# Reading the interface of a minibinder against a DUF302 protein

The target is a DUF302 domain-containing protein from Bacillales, or possibly one domain of it: MFDYTVQSDRTVDDVVVRLGEALKEESFGVLWDFDLSETLEKKGQGIDGKYRILEVCNPKAAKEVLSQQLEGGYFLPCKIAVFEKDDHTQIGMPRPTELIRLIDDESLQAVALDVESRLQRAIDQSK

The starting design is a minibinder of 92 residues: SKSDYRAVVEVMKGAMERNFLALMVDDDGDPDELYEEHLAEMVRQYRKYLRDQIGDDSEEGRAFVDELIQELKDWAIENKDSILAKLEKLKQ

This is the structural model for those sequences.
């Protein structure tokens, strides 16, 4: 399965706040909170519903990825999407363990699994 | 460690370039004004991230965050012409 995606009855805004708190407990922070739907609306190209993209980063994990294989940086920072769908909120990400398969480099497997586990826990806490 | 945060700064540089391109490719505004505006917002969010992650509220901790932020600003100034040239190509 390419992605890890969960559903929530909370609003997008509430999920983003909870996700930020949950990420902090996993030593991740949100380095960029991009309001995609608002940006598109300002450009006359709006979509229905709220759509946020969060760029998230754990400094130790980032250092380890780049130390092991520089091409791993193509997938940094990690991205989590939080958006309205079918009267619910969806929270999802491409799985780090699936992304590193594109590089075909075994040195990243352990860090990718650790990052994926931490992000899945944070996502689960935010829903 | 300080080396972990220096690695994050390199990640931030890549993200900044992608964000400049994404935010500006379809905008008819003045490229210099748009660049400055987007840089300011990115710096604001990146400073918050670094303050939260480093967590050291001492003079030394704040000075380190300022050092990292200045490196990002210097990079943005140094790479502005290259980024604007890429935007011109994307607009045909």

The site spans target strands carrying G29, L31, W32, F34, E55 and C57. Around them lie the target's loop residues S27, F28, L76 and P77, and its helical residues K43, P59, K60 and K63. The binder meets this surface with two helices.

All structures and outcomes here are computed, and none has been checked by experiment. Each round makes substitutions in the parent, the best design so far, and is judged against it.

## 1. Positions 8 and 45

If the binder takes V to D at position 8 and Q to I at position 45, does binding suffer?

Result: Yes, predicted binding suffers badly.

In the parent, V8 on the first helix rests against target P59, while Q45 on the second lies against target W32 and hydrogen-bonds to the backbone of target D33. The variant cannot be placed reliably on the target. Burying a charge beside proline is a plausible cause, but the two substitutions are not tested apart.

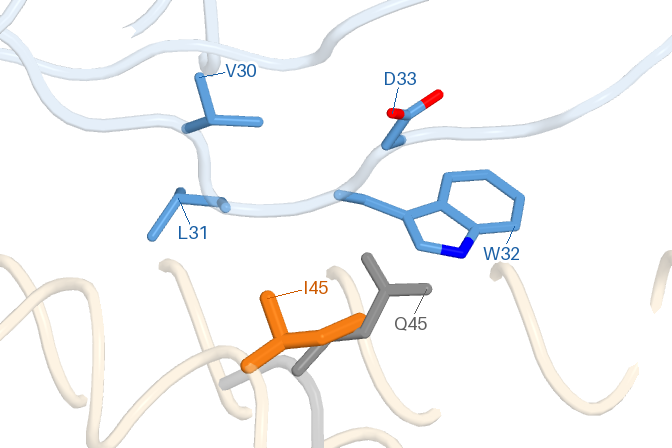
Q to I at position 45, with the old side chain gray, the new one orange, and target V30, L31, W32 and D33 blue. Throughout, dashed lines are the polar contacts of just the one model drawn; some don't hold up in repeat predictions, and the text doesn't count them.

## 2. Positions 4 and 45

Consider D to E at position 4 with Q to M at position 45: better binder, worse binder, or equivalent?

Result: A worse binder, by prediction.

On the first helix, E4 keeps the aspartate's contacts with target P59 and K60 and reaches target K63, which binder S3 now also leans against. Binder M45 touches target W32 and D33 but cannot make glutamine's hydrogen bond. Either substitution could be responsible.

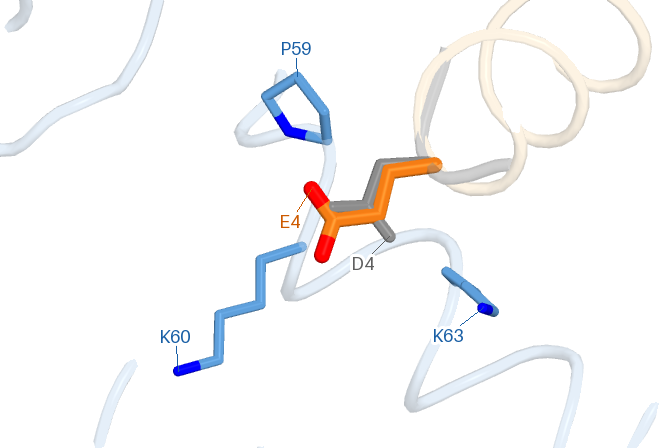
D to E at position 4, with target P59, K60 and K63.

## 3. Position 42

What consequence does M to F at position 42 have for binding?

Result: Predicted binding becomes stronger, and this design becomes the parent.

Both side chains reach from the second helix to target W32, but a rigid aromatic ring may fit the tryptophan better. Elsewhere, binder N19 gains a hydrogen bond to target E55, binder R18 is no longer near the like charge of target K79, and binder E41 leaves W32.

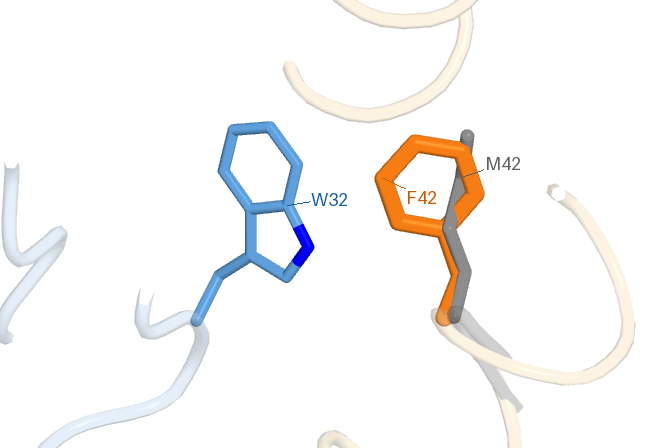
M to F at position 42, with target W32.

## 4. Position 27

Is D to G at position 27 likely to hurt the interaction?

Result: No, the predicted interaction stays about the same.

Neither residue at this binder loop position makes lasting contact with the target, which is consistent with a neutral outcome. The parent keeps D27.

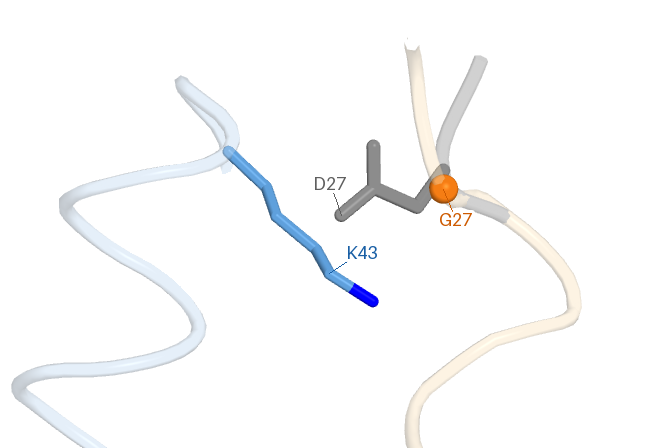
D to G at position 27, with target K43.

## 5. Positions 11 and 53

With V to F at position 11 and Q to Y at position 53, is binding tightened or loosened?

Result: Greatly loosened, the prediction says.

Binder V11 sits against target L76 and P77, and binder Q53 against target P59. With both enlarged, no dependable bound arrangement emerges. One or both rings may be too bulky for the space.

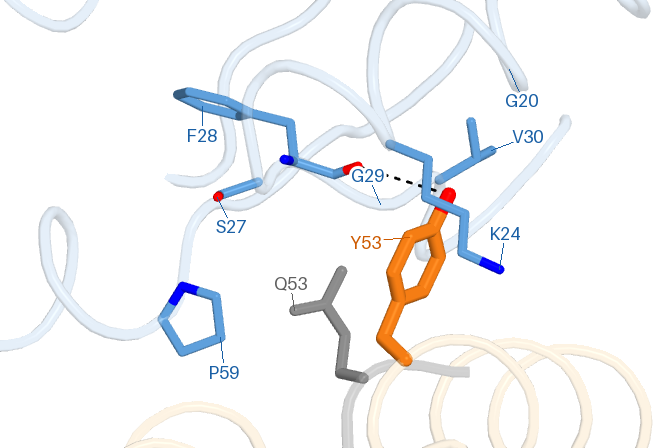
Q to Y at position 53, with target residues including S27, F28, G29 and P59.

## 6. Position 19

If we make N to R at position 19, does binding suffer?

Result: Yes, modelled binding suffers greatly.

On the first helix, arginine keeps asparagine's contact with target W32 and turns the hydrogen bond to target E55 into a salt bridge. Binder V8 and Q53 gain contacts with target C57 and S27 respectively, but binder A15 loses target P77. The long side chain may shift the helix, at a cost the charge pair cannot repay.

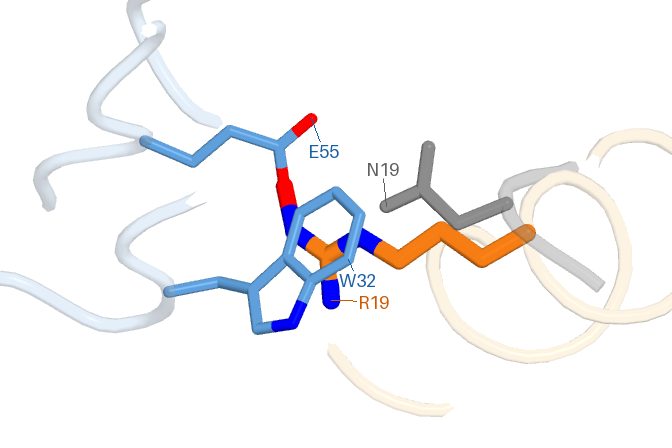
N to R at position 19, with target W32 and E55.

## 7. Position 27

Evaluate D to N at position 27: better, worse, or equivalent?

Result: A far worse binder is predicted.

The binder's aspartate has no stable partner on the target, and asparagine only grazes target K43. Lost negative charge is a tempting explanation, but glycine removes it too, without harm. The contacts do not explain this result.

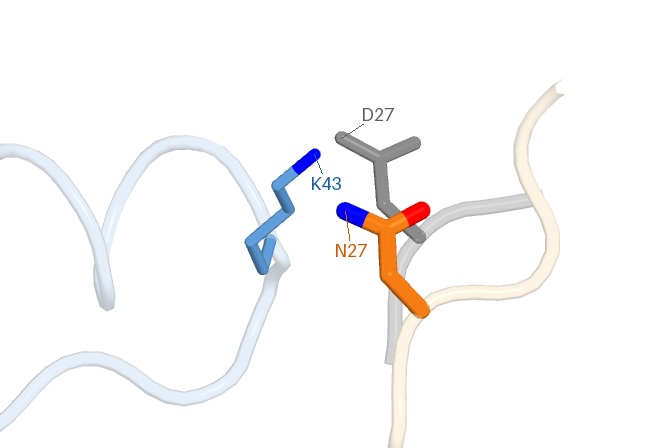
D to N at position 27, with target K43.

## 8. Positions 7 and 49

What follows from A to Y at position 7 together with Y to V at position 49?

Result: Computed binding becomes much weaker.

Binder A7 lies against target K63. On the second helix, Y49 covers target G29, L31 and C57 and hydrogen-bonds to the C57 backbone. The variant finds no convincing placement. Crowding at position 7, lost reach at position 49, or both could account for that.

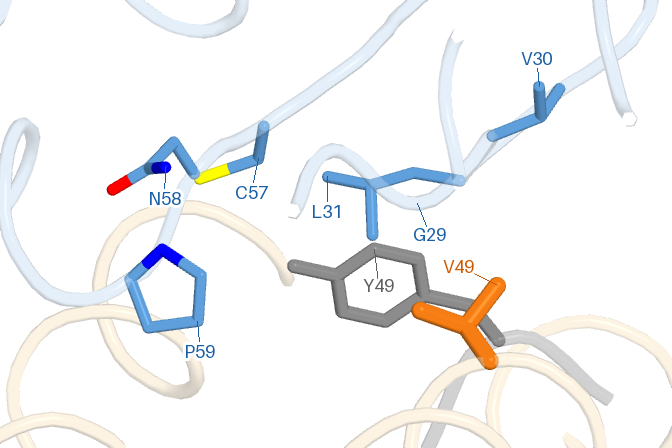
Y to V at position 49, with target residues including G29, L31 and C57.

## 9. Position 4

Would you expect D to S at position 4 to hurt the interaction?

Result: No, it is predicted to hold roughly steady.

Binder D4 touches target P59, K60 and K63 in this parent. Serine keeps only P59, while binder S3 settles against K63. The negative charge seems dispensable despite the nearby lysines. The substitution is not carried forward.

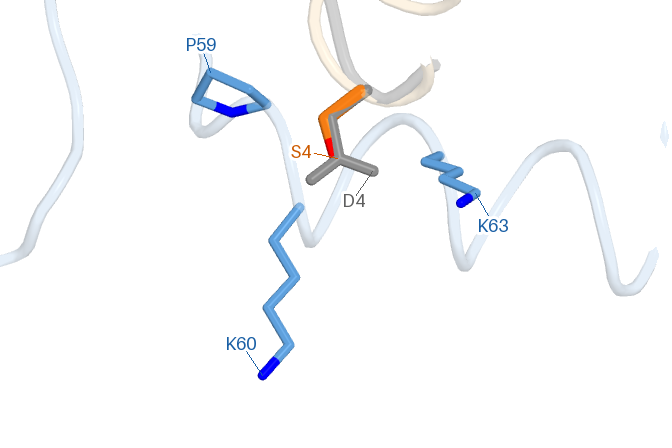
D to S at position 4, with target P59, K60 and K63.

## 10. Position 12

With M to I at position 12, does binding tighten or loosen?

Result: It loosens sharply in the prediction.

Both residues reach from the first helix to target L31, and binder D4 even gains a salt bridge with target K63, so the contacts leave the loss unexplained. Perhaps isoleucine, branched close to the backbone, fits less well than flexible methionine.

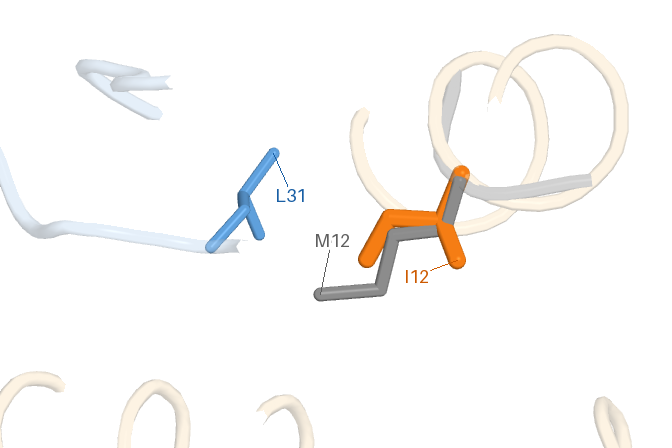
M to I at position 12, with target L31.

## 11. Position 46

If the binder takes Y to R at position 46, does binding suffer?

Result: Yes, it is expected to suffer severely.

Y46 on the second helix lies against target L31, and with arginine the binder has no trustworthy docked position. A charged group probably makes a poor replacement for a ring beside this hydrophobic residue.

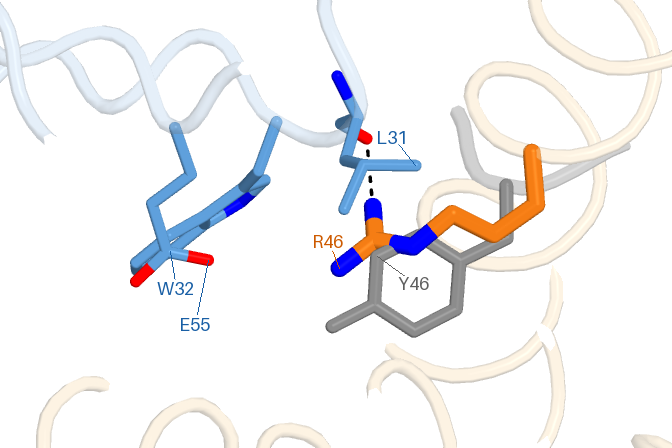
Y to R at position 46, with target L31, W32 and E55.

## 12. Position 53

Weigh Q to M at position 53: better binder, worse binder, or equivalent?

Result: A better binder, as modelled, and the new parent.

Binder M53 keeps glutamine's contact with target P59 and adds target F28. Methionine is similar in length but nonpolar, which likely suits a surface of proline and phenylalanine.

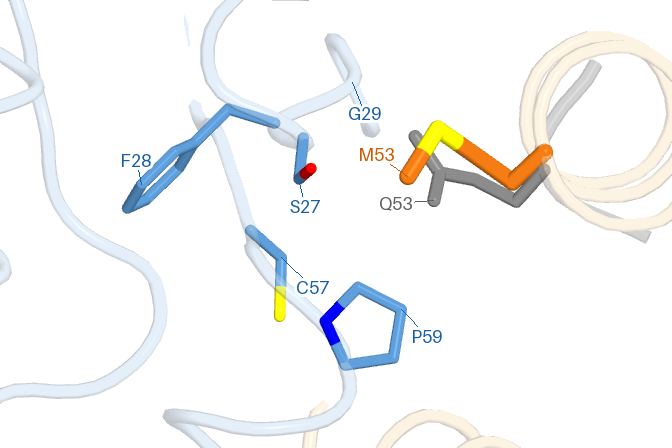
Q to M at position 53, with target S27, F28, G29, C57 and P59.

## 13. Position 49

What does Y to I at position 49 do to binding?

Result: Predicted binding becomes far weaker.

Binder Y49 spans target G29, V30, L31 and C57 and hydrogen-bonds to the C57 backbone. With isoleucine, no reliable complex is found. Hydrophobicity alone seems insufficient without tyrosine's reach, flat ring and hydroxyl.

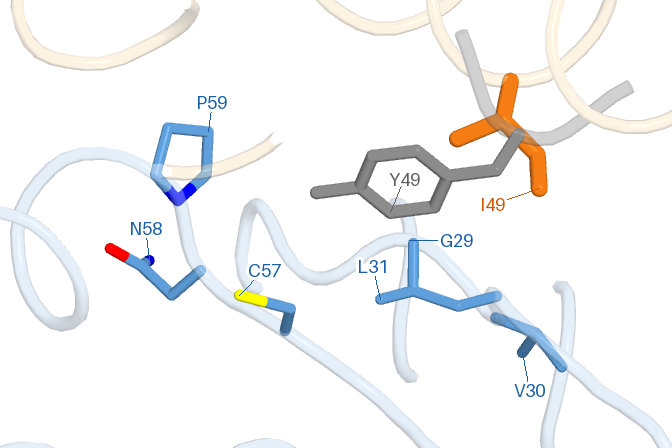
Y to I at position 49, with target residues including G29, V30, L31 and C57.

## 14. Positions 5 and 49

Are Y to F at position 5 and Y to G at position 49 likely to hurt the interaction?

Result: Yes, the predicted damage is large.

Binder F5 keeps tyrosine's contact with target P59. Binder G49 merely brushes target G29 and V30, giving up L31 and C57, while binder D52 gains a salt bridge with target K24. Given round 13, position 49 is the likelier cause, though position 5 is not tested alone.

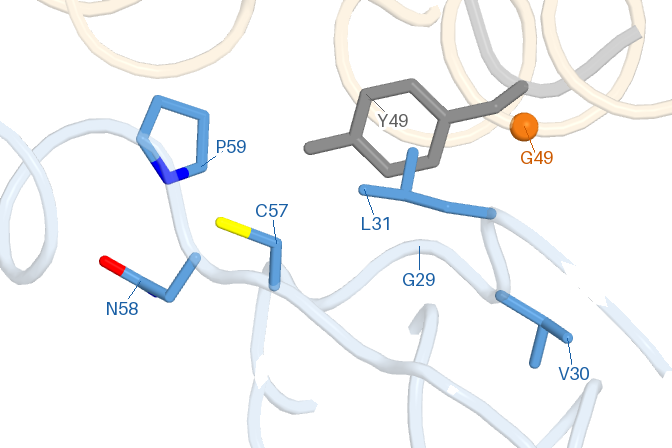
Y to G at position 49, with target residues including G29, V30, L31 and C57.

## 15. Position 19

With N to R at position 19, now in a parent carrying M53, is binding tightened or loosened?

Result: Loosened, according to the prediction.

Arginine again stays on target W32 and replaces the hydrogen bond to target E55 with a salt bridge. Binder M53 gains target S27, but binder A15 loses target P77 and binder R18 loses its hydrogen bond to the target L76 backbone. Arginine may be levering the first helix off that loop.

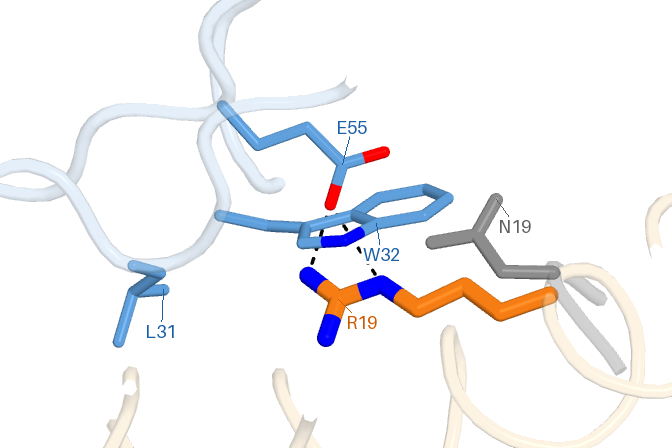
N to R at position 19, with target L31, W32 and E55.

## 16. Positions 4 and 45

If we combine D to E at position 4 with Q to A at position 45, does binding suffer?

Result: No, predicted binding improves, and both substitutions pass into the parent.

Binder E4 adds target K63 to P59 and K60. Binder A45 still touches target W32 but gives up the hydrogen bond to target D33. Binder E41 returns to W32 as binder L23 leaves it, the backbone of binder V25 hydrogen-bonds to target K43, and binder R18 again nears the like charge of target K79.

Round 2 also includes E4, so alanine may suit position 45 better than methionine does. The parents differ, however, and neither substitution can take sole credit.

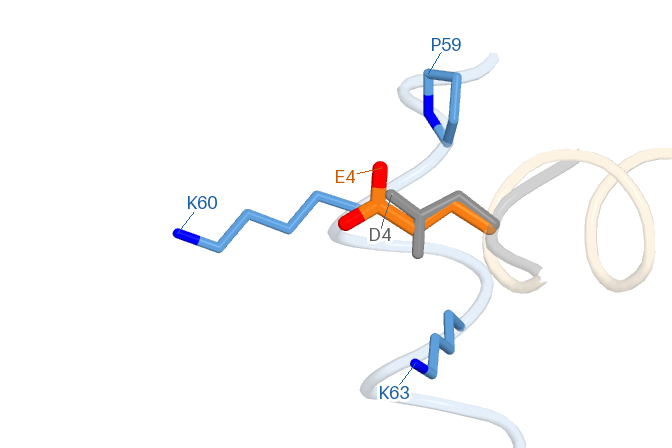
D to E at position 4, with target P59, K60 and K63.

## 17. Position 42

Evaluate F to M at position 42: better, worse, or equivalent?

Result: A worse binder, as computed.

Methionine still meets target W32, but binder N19 loses its hydrogen bond to target E55. This mirrors round 3 and supports a preference for phenylalanine, which the parent keeps.

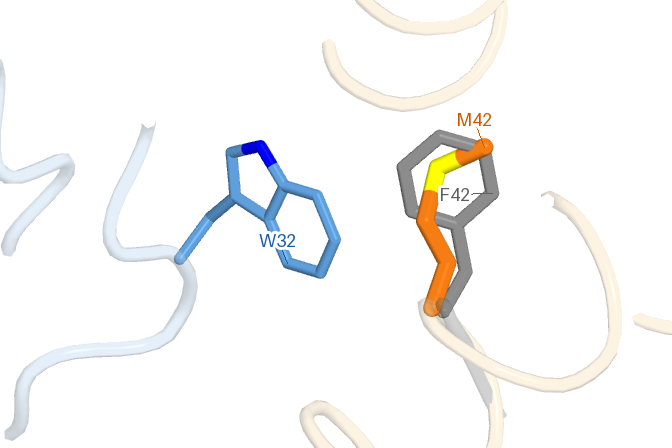
F to M at position 42, with target W32.

## 18. Position 49

What consequence does Y to W at position 49 have?

Result: Modelled binding becomes much weaker.

Tryptophan retains target G29, V30, L31 and C57 and adds P59, but its hydrogen bond goes to the backbone of G29 instead of C57. Binder V25 loses target K43, and binder E41 loses target W32. The larger ring may unseat the binder elsewhere.

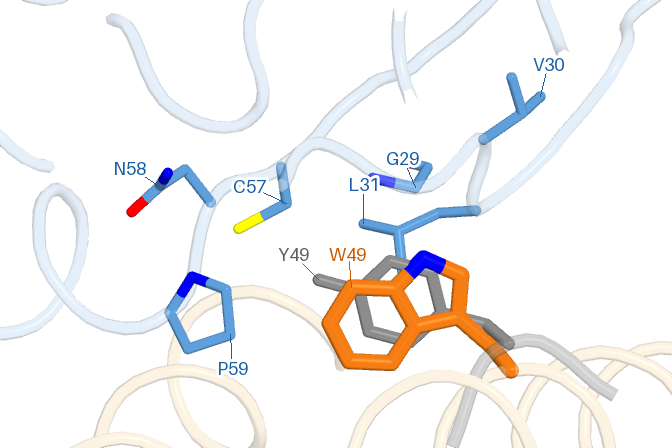
Y to W at position 49, with target residues including G29, L31, C57 and P59.

## 19. Position 19

Could you say whether N to D at position 19 is likely to hurt the interaction?

Result: No, the predicted interaction is about the same, and the parent keeps N19.

Aspartate trades the hydrogen bond to target E55 for a like charge beside it, and the contacts do not show why this is tolerated. Taken with the arginine rounds, it suggests that size matters more here than charge, and that the benefit of binder F42 does not rest on this bond alone.

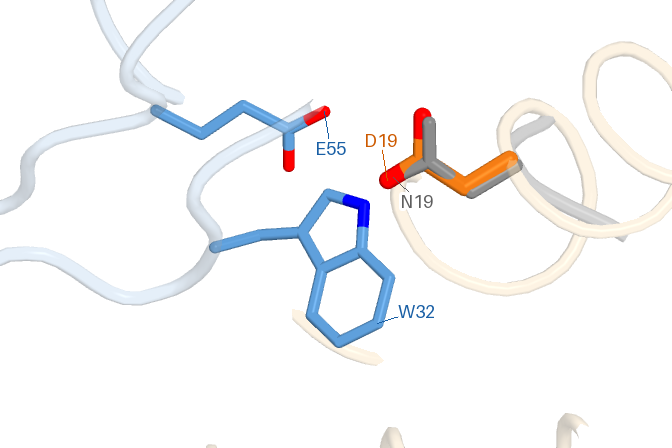
N to D at position 19, with target W32 and E55.

## What this target wants from a binder

The best design overall carries D to E at position 4, M to F at position 42, Q to A at position 45 and Q to M at position 53. It is predicted to bind far better than the start, with a confidently modelled interface.

Its sequence is: SKSEYRAVVEVMKGAMERNFLALMVDDDGDPDELYEEHLAEFVRAYRKYLRDMIGDDSEEGRAFVDELIQELKDWAIENKDSILAKLEKLKQ

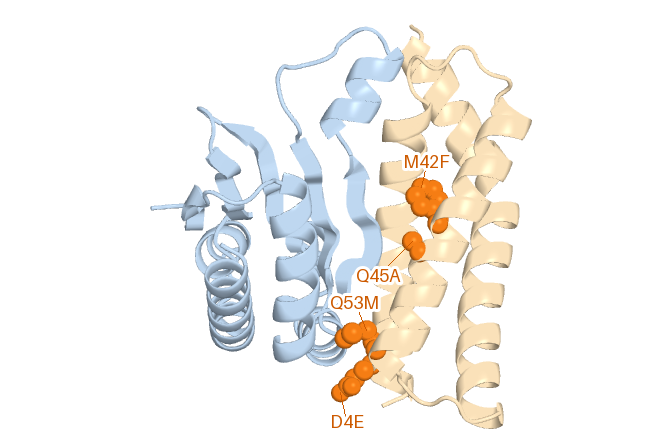
The final complex, with the target pale blue, the binder pale orange, and side chains that differ from the start as orange spheres.

The predictions favor a largely nonpolar, aromatic binder face over the target's strands. The clearest preference is tyrosine at binder position 49, lying across target G29 to L31 and bonding to the C57 backbone. They also favor binder M12 and Y46 against target L31, binder F42 against target W32, and binder M53 against target F28 and P59.

Around that core, they favor a compact residue at binder position 19, either asparagine or aspartate. Binder position 4 is fairly permissive, and E4 with A45 is favored as a pair. Small nonpolar residues are the safer choice at binder positions 7, 8 and 11, though that evidence comes only from paired substitutions.

In the binder, the predictions argue against shrinking or enlarging Y49, against arginine at positions 19 or 46, against isoleucine at position 12 and, for unclear reasons, against asparagine at position 27. An added salt bridge does not by itself improve predicted binding, and side chains that keep both helices seated appear to matter more.